# A Nanobody Against the DjlA N-Terminal Domain

Picture a leucine on a helix, flanked by an arginine and a tyrosine, with three nanobody side chains gathered around it. It belongs to our target, a co-chaperone DjlA N-terminal domain-containing protein from a Rhodospirillaceae bacterium. None of these binders has been made or assayed, so every structure and outcome is a computed prediction.

The target sequence: MRQELQELKVEIYQDGSVDADEVKTLRTVLRLYGLGEQEARLLLDINNVLSRHDRHTDFDALLVESITDYVLDDDKVLSQDKLNWLKENVFKDDRIDQNEKNIIAQIDKTAKTMPPGFGDLLRA

The starting nanobody: QVQLQESGGGLVQAGGSLRLSCAASGRDLSDLVIGWFRQAPGTEREFVAAIEWSDEKKYYADSVKGRFTISIDKAKNTVYLQMNSLKPEDTAVYYCAAIPLGVSARGEDYWGQGTQVTVSS

The two are predicted to dock like this:
């Protein structure tokens, strides 16, 4: 994971929160350097570790957008590999929070093609 | 709207230096990150360096870190890229880009026309 994101992760966890300026920095780094699996996992980790009251609402928007962009290709296709990734990393056996519901809804709205089994996530 | 005009490209020998300029106009720039991407024939456009207008926080691709320096002259609304220790691999069209930092994740990026940098062996 990039040094800039490691430093930001440390700062967020030391403060126990993510504010609007930190979301702006996350967005900037992801837009400039790109968004891969490590970056997607970082955003999910922040969502899971911090309570809703400790996150600026701009983070919720960034998370939903970024996970959607990570799992869809340039043609807006959700592959079987990325569906499996969603099941393993976003949707665990526990109850789904609102951001995770919004991620699935955004993928459903945005994707042109989805593999069989995506509908299971909509019912979760 | 943001208008971006690049200048300073050209032909230079390996090991040489070149300074690119990007003049920005058209709106308040305070919510933008402005920087440089480059593209060689047959490749995807890649990030080079960028600077946040307001905070002057700087970002570099690993391939140019230590060789390139980005800076800003707010009085002239101009971003500079000082390129030192140039290599043939740096040969590309360099594009200035301005990227909004606003709440919308999908804000429109602004792009210049590009300036050719050619580094000869």
């Amino acid at each position: 994971m990039r040094q800039e994101l490691q430093e930001l992760k440390v700062e967020i966890y030391q403060d126990g929160s993510v504010d609007a300026d930190e979301v702006k920095t996350l967005r900037t780094v992801l837009r400039l350097y790109g968004l891969g699996e490590q970056e997607a996992r970082l955003l999910l980790d922040i969502n899971n570790v911090l309570s809703r009251h400790d996150r600026h609402t701009d983070f919720d928007a960034l998370l939903v957008e970024s996970i959607t962009d990570y799992v869809l290709d340039d043609d807006k296709v959700l592959s079987q590999d990325k569906l499996n990734w969603l099941k393993e990393n976003v949707f665990k056996d526990d109850r789904i929070d609102q951001n995770e519901k919004n991620i699935i809804a955004q993928i459903d709205k945005t994707a042109k093609t989805m593999p069989p089994g995506f509908g299971d996530l909509l019912r979760a | 709207q943001v208008q971006l005009q690049e200048s300073g490209g050209g032909l230079v020998q390996a090991g040489g230096s070149l300074r690119l300029s990007c003049a920005a106009s058209g709106r308040d720039l305070s919510d933008l990150v402005i920087g440089w991407f480059r593209q060689a024939p047959g490749t995807e456009r890649e990030f080079v360096a960028a600077i946040e207008w307001s905070d002057e926080k700087k970002y570099y691709a690993d391939s140019v870190k230590g060789r390139f320096t980005i800076s800003i002259d707010k009085a002239k609304n101009t971003v500079y890229l000082q390129m030192n220790s140039l290599k043939p691999e740096d040969t590309a069209v360099y594009y200035c880009a301005a990227i909004p930092l606003g709440v919308s994740a999908r804000g429109e990026d602004y792009w210049g026309q590009g300036t050719q940098v050619t580094v000869s062996s």

Numbering runs sequentially along each chain, without an antibody scheme. That leucine is target Leu32, and the binder meets it with framework Phe47 and with Ala50 and Tyr59 of CDR2. The binder's CDR3 lies along target Lys24, Arg27, Thr28 and Arg31. Each round makes swaps in the binder's parent sequence, the best design so far, and is judged against it.

## Ala50Met and Ser104Gln

Ala50Met with Ser104Gln is expected to reduce affinity. Methionine rests on target Leu32 as alanine did, while glutamine gives up a faint CDR3 contact with target Arg27. The binder's Arg106 also loses its salt bridge to target Asp69. Crowding at the leucine is possible, but neither swap is isolated.

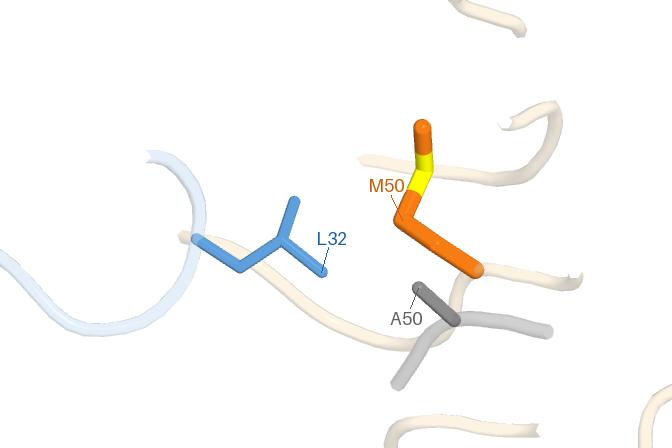
Ala50Met beside target Leu32, with the old side chain gray, the new one orange and target residues blue. Only one of the repeated predictions is pictured each time, with dashes for its possible hydrogen bonds; a bond that most other predictions lack is treated as absent in the text.

## Leu101Pro, Arg106Ile and Gly107Ser

Three CDR3 swaps, Leu101Pro, Arg106Ile and Gly107Ser, leave predicted affinity about the same. Proline abandons the packing on target Lys24 and Thr28, isoleucine cannot keep the bridge to target Asp69, and position 107 stays out of contact. The contacts don't explain why these losses cost so little.

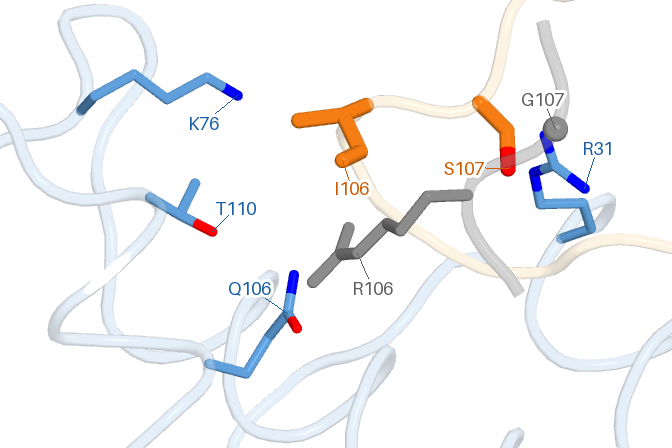
Arg106Ile and Gly107Ser near target Arg31, Lys76, Gln106 and Thr110, with the old binder overlaid on the new pose.

## Asp55Glu, Ala105Phe and Arg106Lys

With Asp55Glu, Ala105Phe and Arg106Lys, affinity is expected to hold roughly steady. None of the new residues keeps a stable contact. Gone are a light CDR2 touch on target Lys24, the backbone hydrogen bond from position 105 to target Arg31, and again the salt bridge, which looks dispensable.

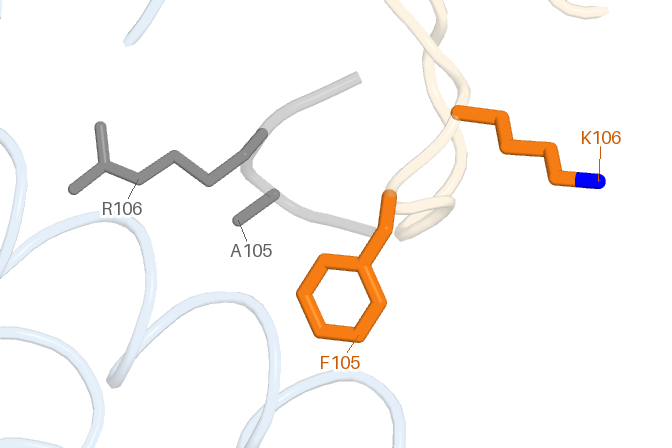
Ala105Phe and Arg106Lys, with the old binder overlaid on the new pose and no target residue close enough to draw.

## Tyr59Glu and Ala105Phe

Tyr59Glu plus Ala105Phe is expected to reduce affinity sharply. The binder no longer settles into a reliable pose. Its tyrosine covered target Thr28, Leu32 and Tyr33, a largely nonpolar patch where burying a carboxylate would be costly. Since Ala105Phe was just tolerated in other company, suspicion falls on the glutamate.

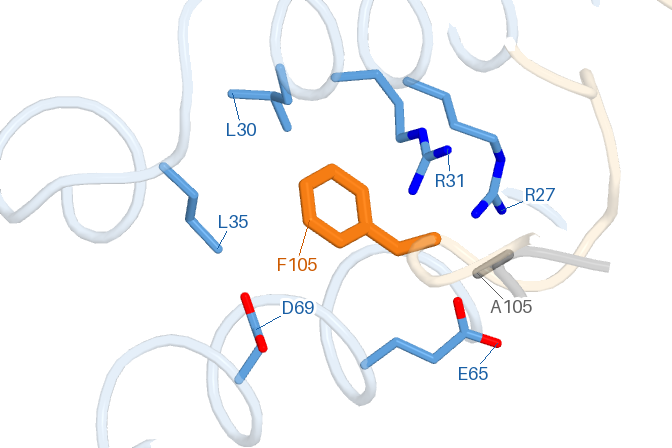
Ala105Phe with target Arg27, Leu30, Arg31, Leu35, Glu65 and Asp69.

## Ala105Phe and Arg106Lys

Pairing Ala105Phe with Arg106Lys makes little difference to predicted affinity. Lysine again finds no partner, but phenylalanine now lies against target Arg27, Arg31, Leu62 and Glu65, with a backbone hydrogen bond to the last. These same swaps made no stable contact earlier, so treat this loop's placement cautiously.

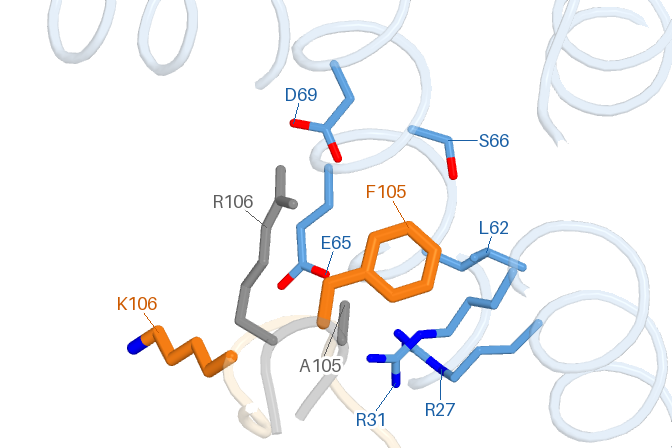
Ala105Phe and Arg106Lys with target Arg27, Arg31, Leu62, Glu65, Ser66 and Asp69.

## Ala105Leu and Arg106Gly

For Ala105Leu and Arg106Gly, we expect essentially unchanged affinity. Leucine trades alanine's backbone bond for packing on target Arg31 and Ser66, and glycine has no side chain to offer target Asp69. We still have our starting parent sequence.

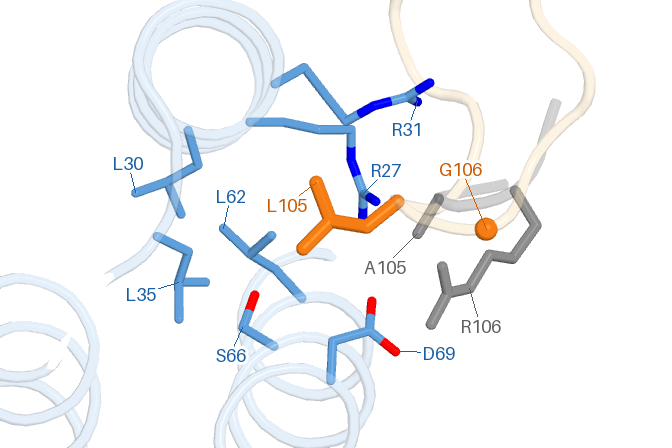
Ala105Leu and Arg106Gly with target Arg27, Leu30, Arg31, Leu35, Leu62, Ser66 and Asp69.

## Lys57Arg, Ala105Leu and Arg106His

Together, Lys57Arg, Ala105Leu and Arg106His are expected to enhance affinity. In CDR2, arginine hydrogen-bonds to target Thr25, which lysine only grazed. Leucine nestles against target Arg31, Leu62, Glu65 and Ser66, and histidine hydrogen-bonds to target Asp69. Both form backbone bonds to target Glu65, while the binder's Ser104 gains one to target Arg31.

Leucine brought no gain last round, so the arginine, the histidine or the combination may be responsible. All three swaps enter the parent sequence.

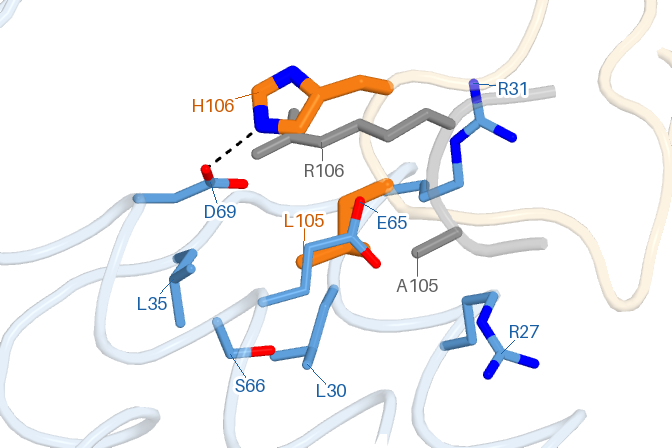
Ala105Leu and Arg106His with target Arg27, Leu30, Arg31, Leu35, Glu65, Ser66 and Asp69.

## Val33Ser, Leu105Trp and His106Leu

Val33Ser, Leu105Trp and His106Leu are expected to reduce affinity substantially. Tryptophan keeps hold of target Glu65 but leaves target Leu62 and Ser66. Leucine loses histidine's hydrogen bonds, and the binder's Ser104 loses its bond to target Arg31. In CDR1, polar serine now brushes target Leu32. Any of these could contribute.

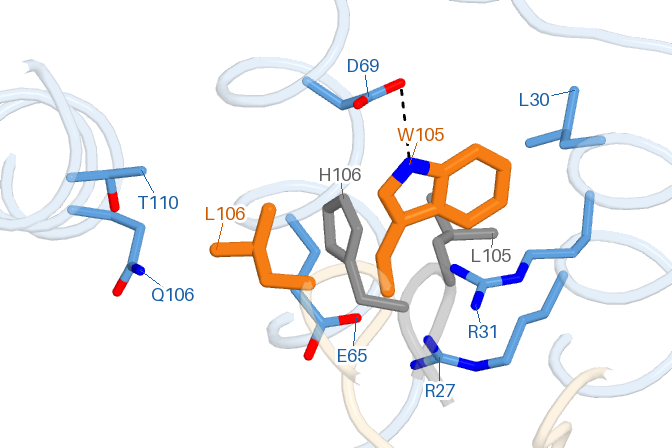
Leu105Trp and His106Leu with target Arg27, Leu30, Arg31, Glu65, Asp69, Gln106 and Thr110.

## Tyr59Met, Leu101Lys and Gly102Asp

Next come Tyr59Met, Leu101Lys and Gly102Asp, and predicted affinity falls. Methionine covers the same residues as tyrosine, though without a flat ring. Lysine loses target Thr28 and sits against target Lys24, a like charge, while aspartate only skims the nearby basic residues. The binder's Arg57 and Ser104 both lose hydrogen bonds, so the cost may be spread out.

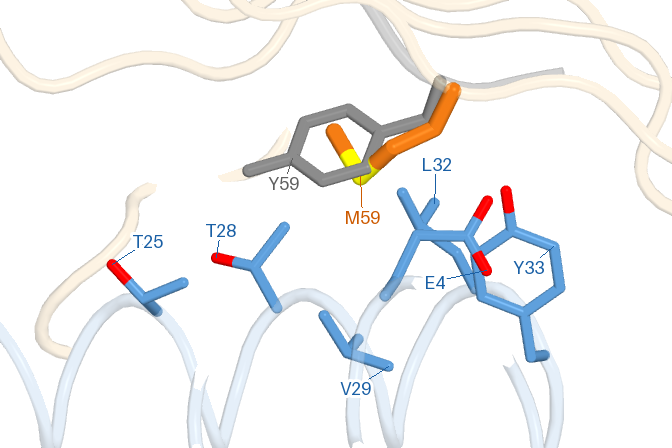
Tyr59Met with target Glu4, Thr25, Thr28, Val29, Leu32 and Tyr33.

## Tyr59Trp and Gly102Arg

The pair Tyr59Trp and Gly102Arg is expected to enhance affinity. Tryptophan keeps target Thr28 and Leu32 and exchanges target Tyr33 for Val29, plausibly fitting its broader ring to the helix. Arginine only lightly touches target Arg27 and Asp58, yet CDR3 rearranges around it. The binder's Pro100 gains a backbone bond to target Arg27, and its Val103 reaches target Ala61 and Glu65, while its Ser104 and Leu105 let go of target Arg31. We cannot divide the credit, and both swaps join the parent sequence.

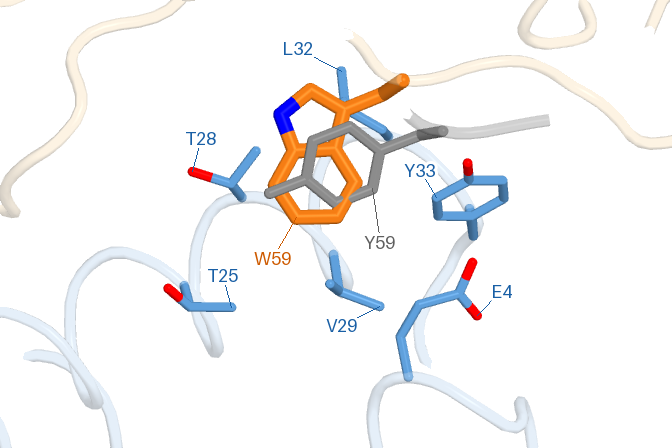
Tyr59Trp with target Glu4, Thr25, Thr28, Val29, Leu32 and Tyr33.

## Ile99Val and Asp109Ala

Ile99Val and Asp109Ala, both in CDR3, are expected to reduce affinity greatly. Valine still leans on target Arg31, but alanine removes the salt bridge to that same arginine. Losing this charge partner is the likeliest cause, although the loop's backbone bonds also reshuffle.

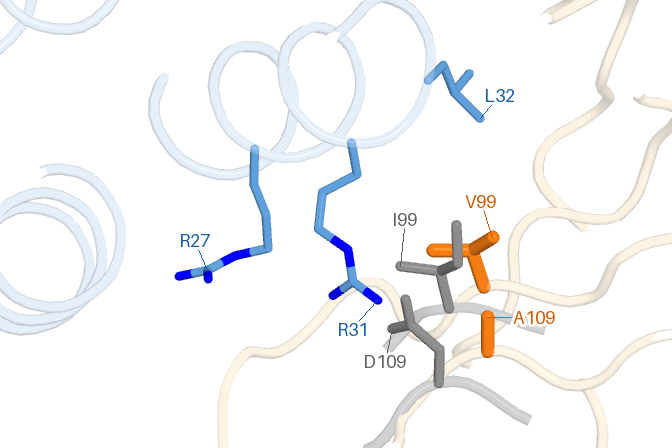
Ile99Val and Asp109Ala with target Arg27, Arg31 and Leu32.

## Lys58Thr, Trp59Tyr and Val103Thr

After Lys58Thr, Trp59Tyr and Val103Thr, we expect reduced affinity. Binder position 58 makes no stable contact either way, and tyrosine trades target Val29 for Tyr33. Valine was tucked among target Arg27, Ala61, Leu62 and Glu65, whereas threonine makes just a backbone bond to Arg27. Its hydroxyl may suit that niche less than a methyl does.

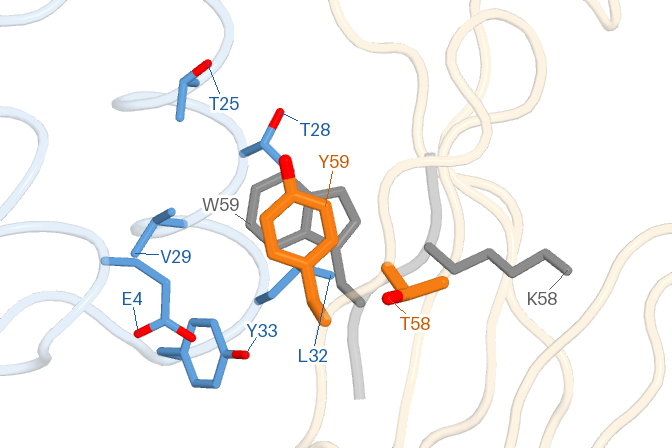
Trp59Tyr and Lys58Thr with target Glu4, Thr25, Thr28, Val29, Leu32 and Tyr33.

## Glu56Gly, Trp59Tyr and Glu108Pro

Glu56Gly, Trp59Tyr and Glu108Pro are also expected to reduce affinity. Neither glutamate was holding the target, and tyrosine reaches target Val29 this time. However, the pose moves, and the binder's Pro100 loses its bond to target Arg27. Both returns to tyrosine are consistent with a preference for tryptophan, but glycine and proline could also disturb the loops.

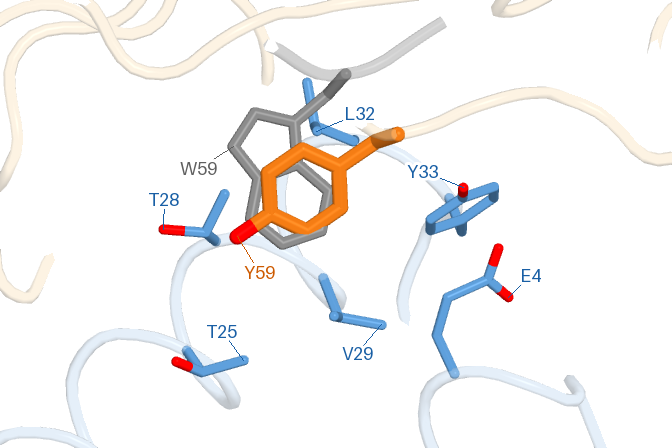
Trp59Tyr with target Glu4, Thr25, Thr28, Val29, Leu32 and Tyr33.

## Glu52Gln, Arg57Ser and Leu101Gly

With Glu52Gln, Arg57Ser and Leu101Gly, predicted affinity drops steeply. Glutamine removes a negative charge near target Lys24, serine fails to reach target Thr25, and glycine gives up the packing on that lysine. The binder shifts, perhaps because this end of the helix loses several supports at once.

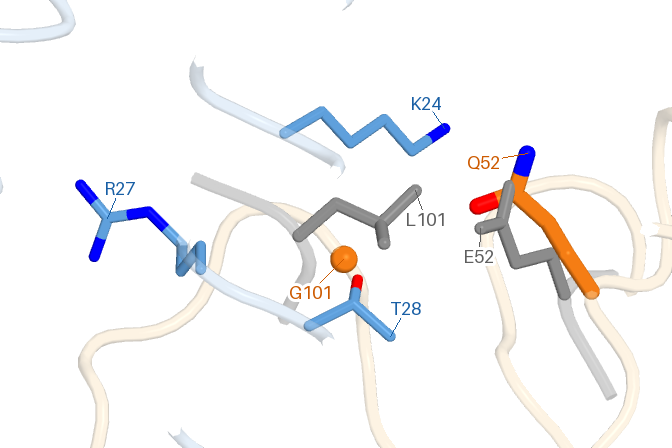
Leu101Gly and Glu52Gln with target Lys24, Arg27 and Thr28.

## Arg57Met, Leu101Phe and Arg102Lys

Arg57Met, Leu101Phe and Arg102Lys are expected to reduce affinity by a wide margin. Phenylalanine preserves the packing on target Lys24, but methionine cannot replace the hydrogen bond to target Thr25, and lysine loses touch with the target. The pose shifts, and the binder's Val103 leaves target Ala61 and Glu65. Both replacements of binder Arg57 accompany large predicted losses, though neither is tested alone.

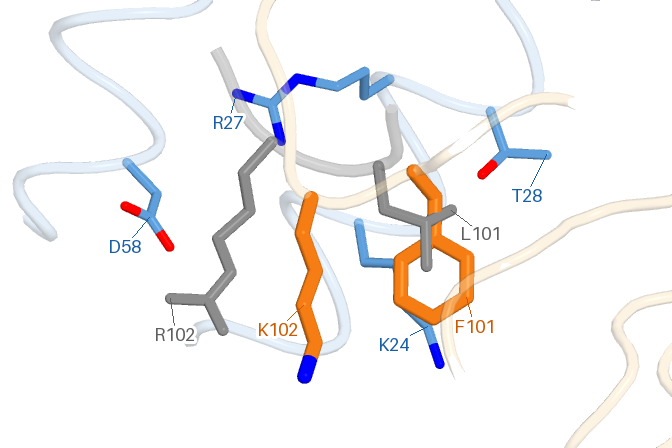
Leu101Phe and Arg102Lys with target Lys24, Arg27, Thr28 and Asp58.

## What this target wants

The best design overall carries Lys57Arg, Tyr59Trp, Gly102Arg, Ala105Leu and Arg106His. It is predicted to bind far more strongly than the start, with a confidently modelled interface.

Its sequence: QVQLQESGGGLVQAGGSLRLSCAASGRDLSDLVIGWFRQAPGTEREFVAAIEWSDERKWYADSVKGRFTISIDKAKNTVYLQMNSLKPEDTAVYYCAAIPLRVSLHGEDYWGQGTQVTVSS

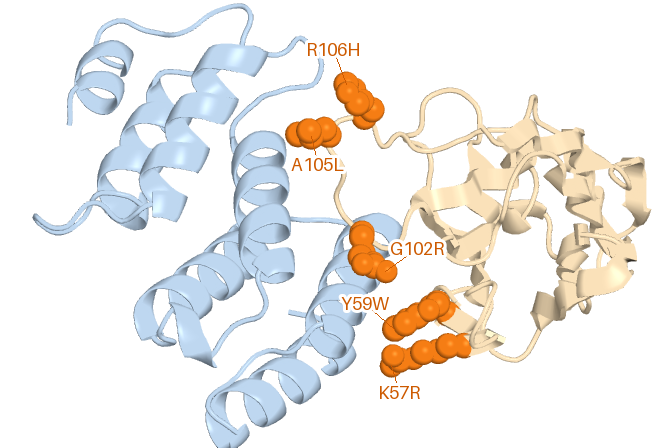
The final complex, with the target pale blue, the binder pale orange and the changed side chains as orange spheres.

The predictions favor a nonpolar cradle for target Leu32, built from the binder's Phe37, Phe47, a small Ala50 and a large aromatic at 59, preferably tryptophan. They favor holding target Arg31 with an acid at binder position 109 and aliphatic packing from 99, and placing a nonpolar valine at 103 against target Ala61 and Leu62.

Around that core, the favored binder offers Arg57 to target Thr25, Asp55 and Leu101 to target Lys24, and Asp62 to target Arg2. Backbone bonds join binder Pro100 to target Arg27 and binder Tyr60 to target Tyr33. The binder's Arg102, Leu105 and His106 arrive with predicted gains but are not major contacts in the final model.

With the caution that every swap comes in a group, the predictions argue against a charge at binder position 59, a polar group at 103, replacing arginine at 57, and leaving target Arg31 without its acidic partner.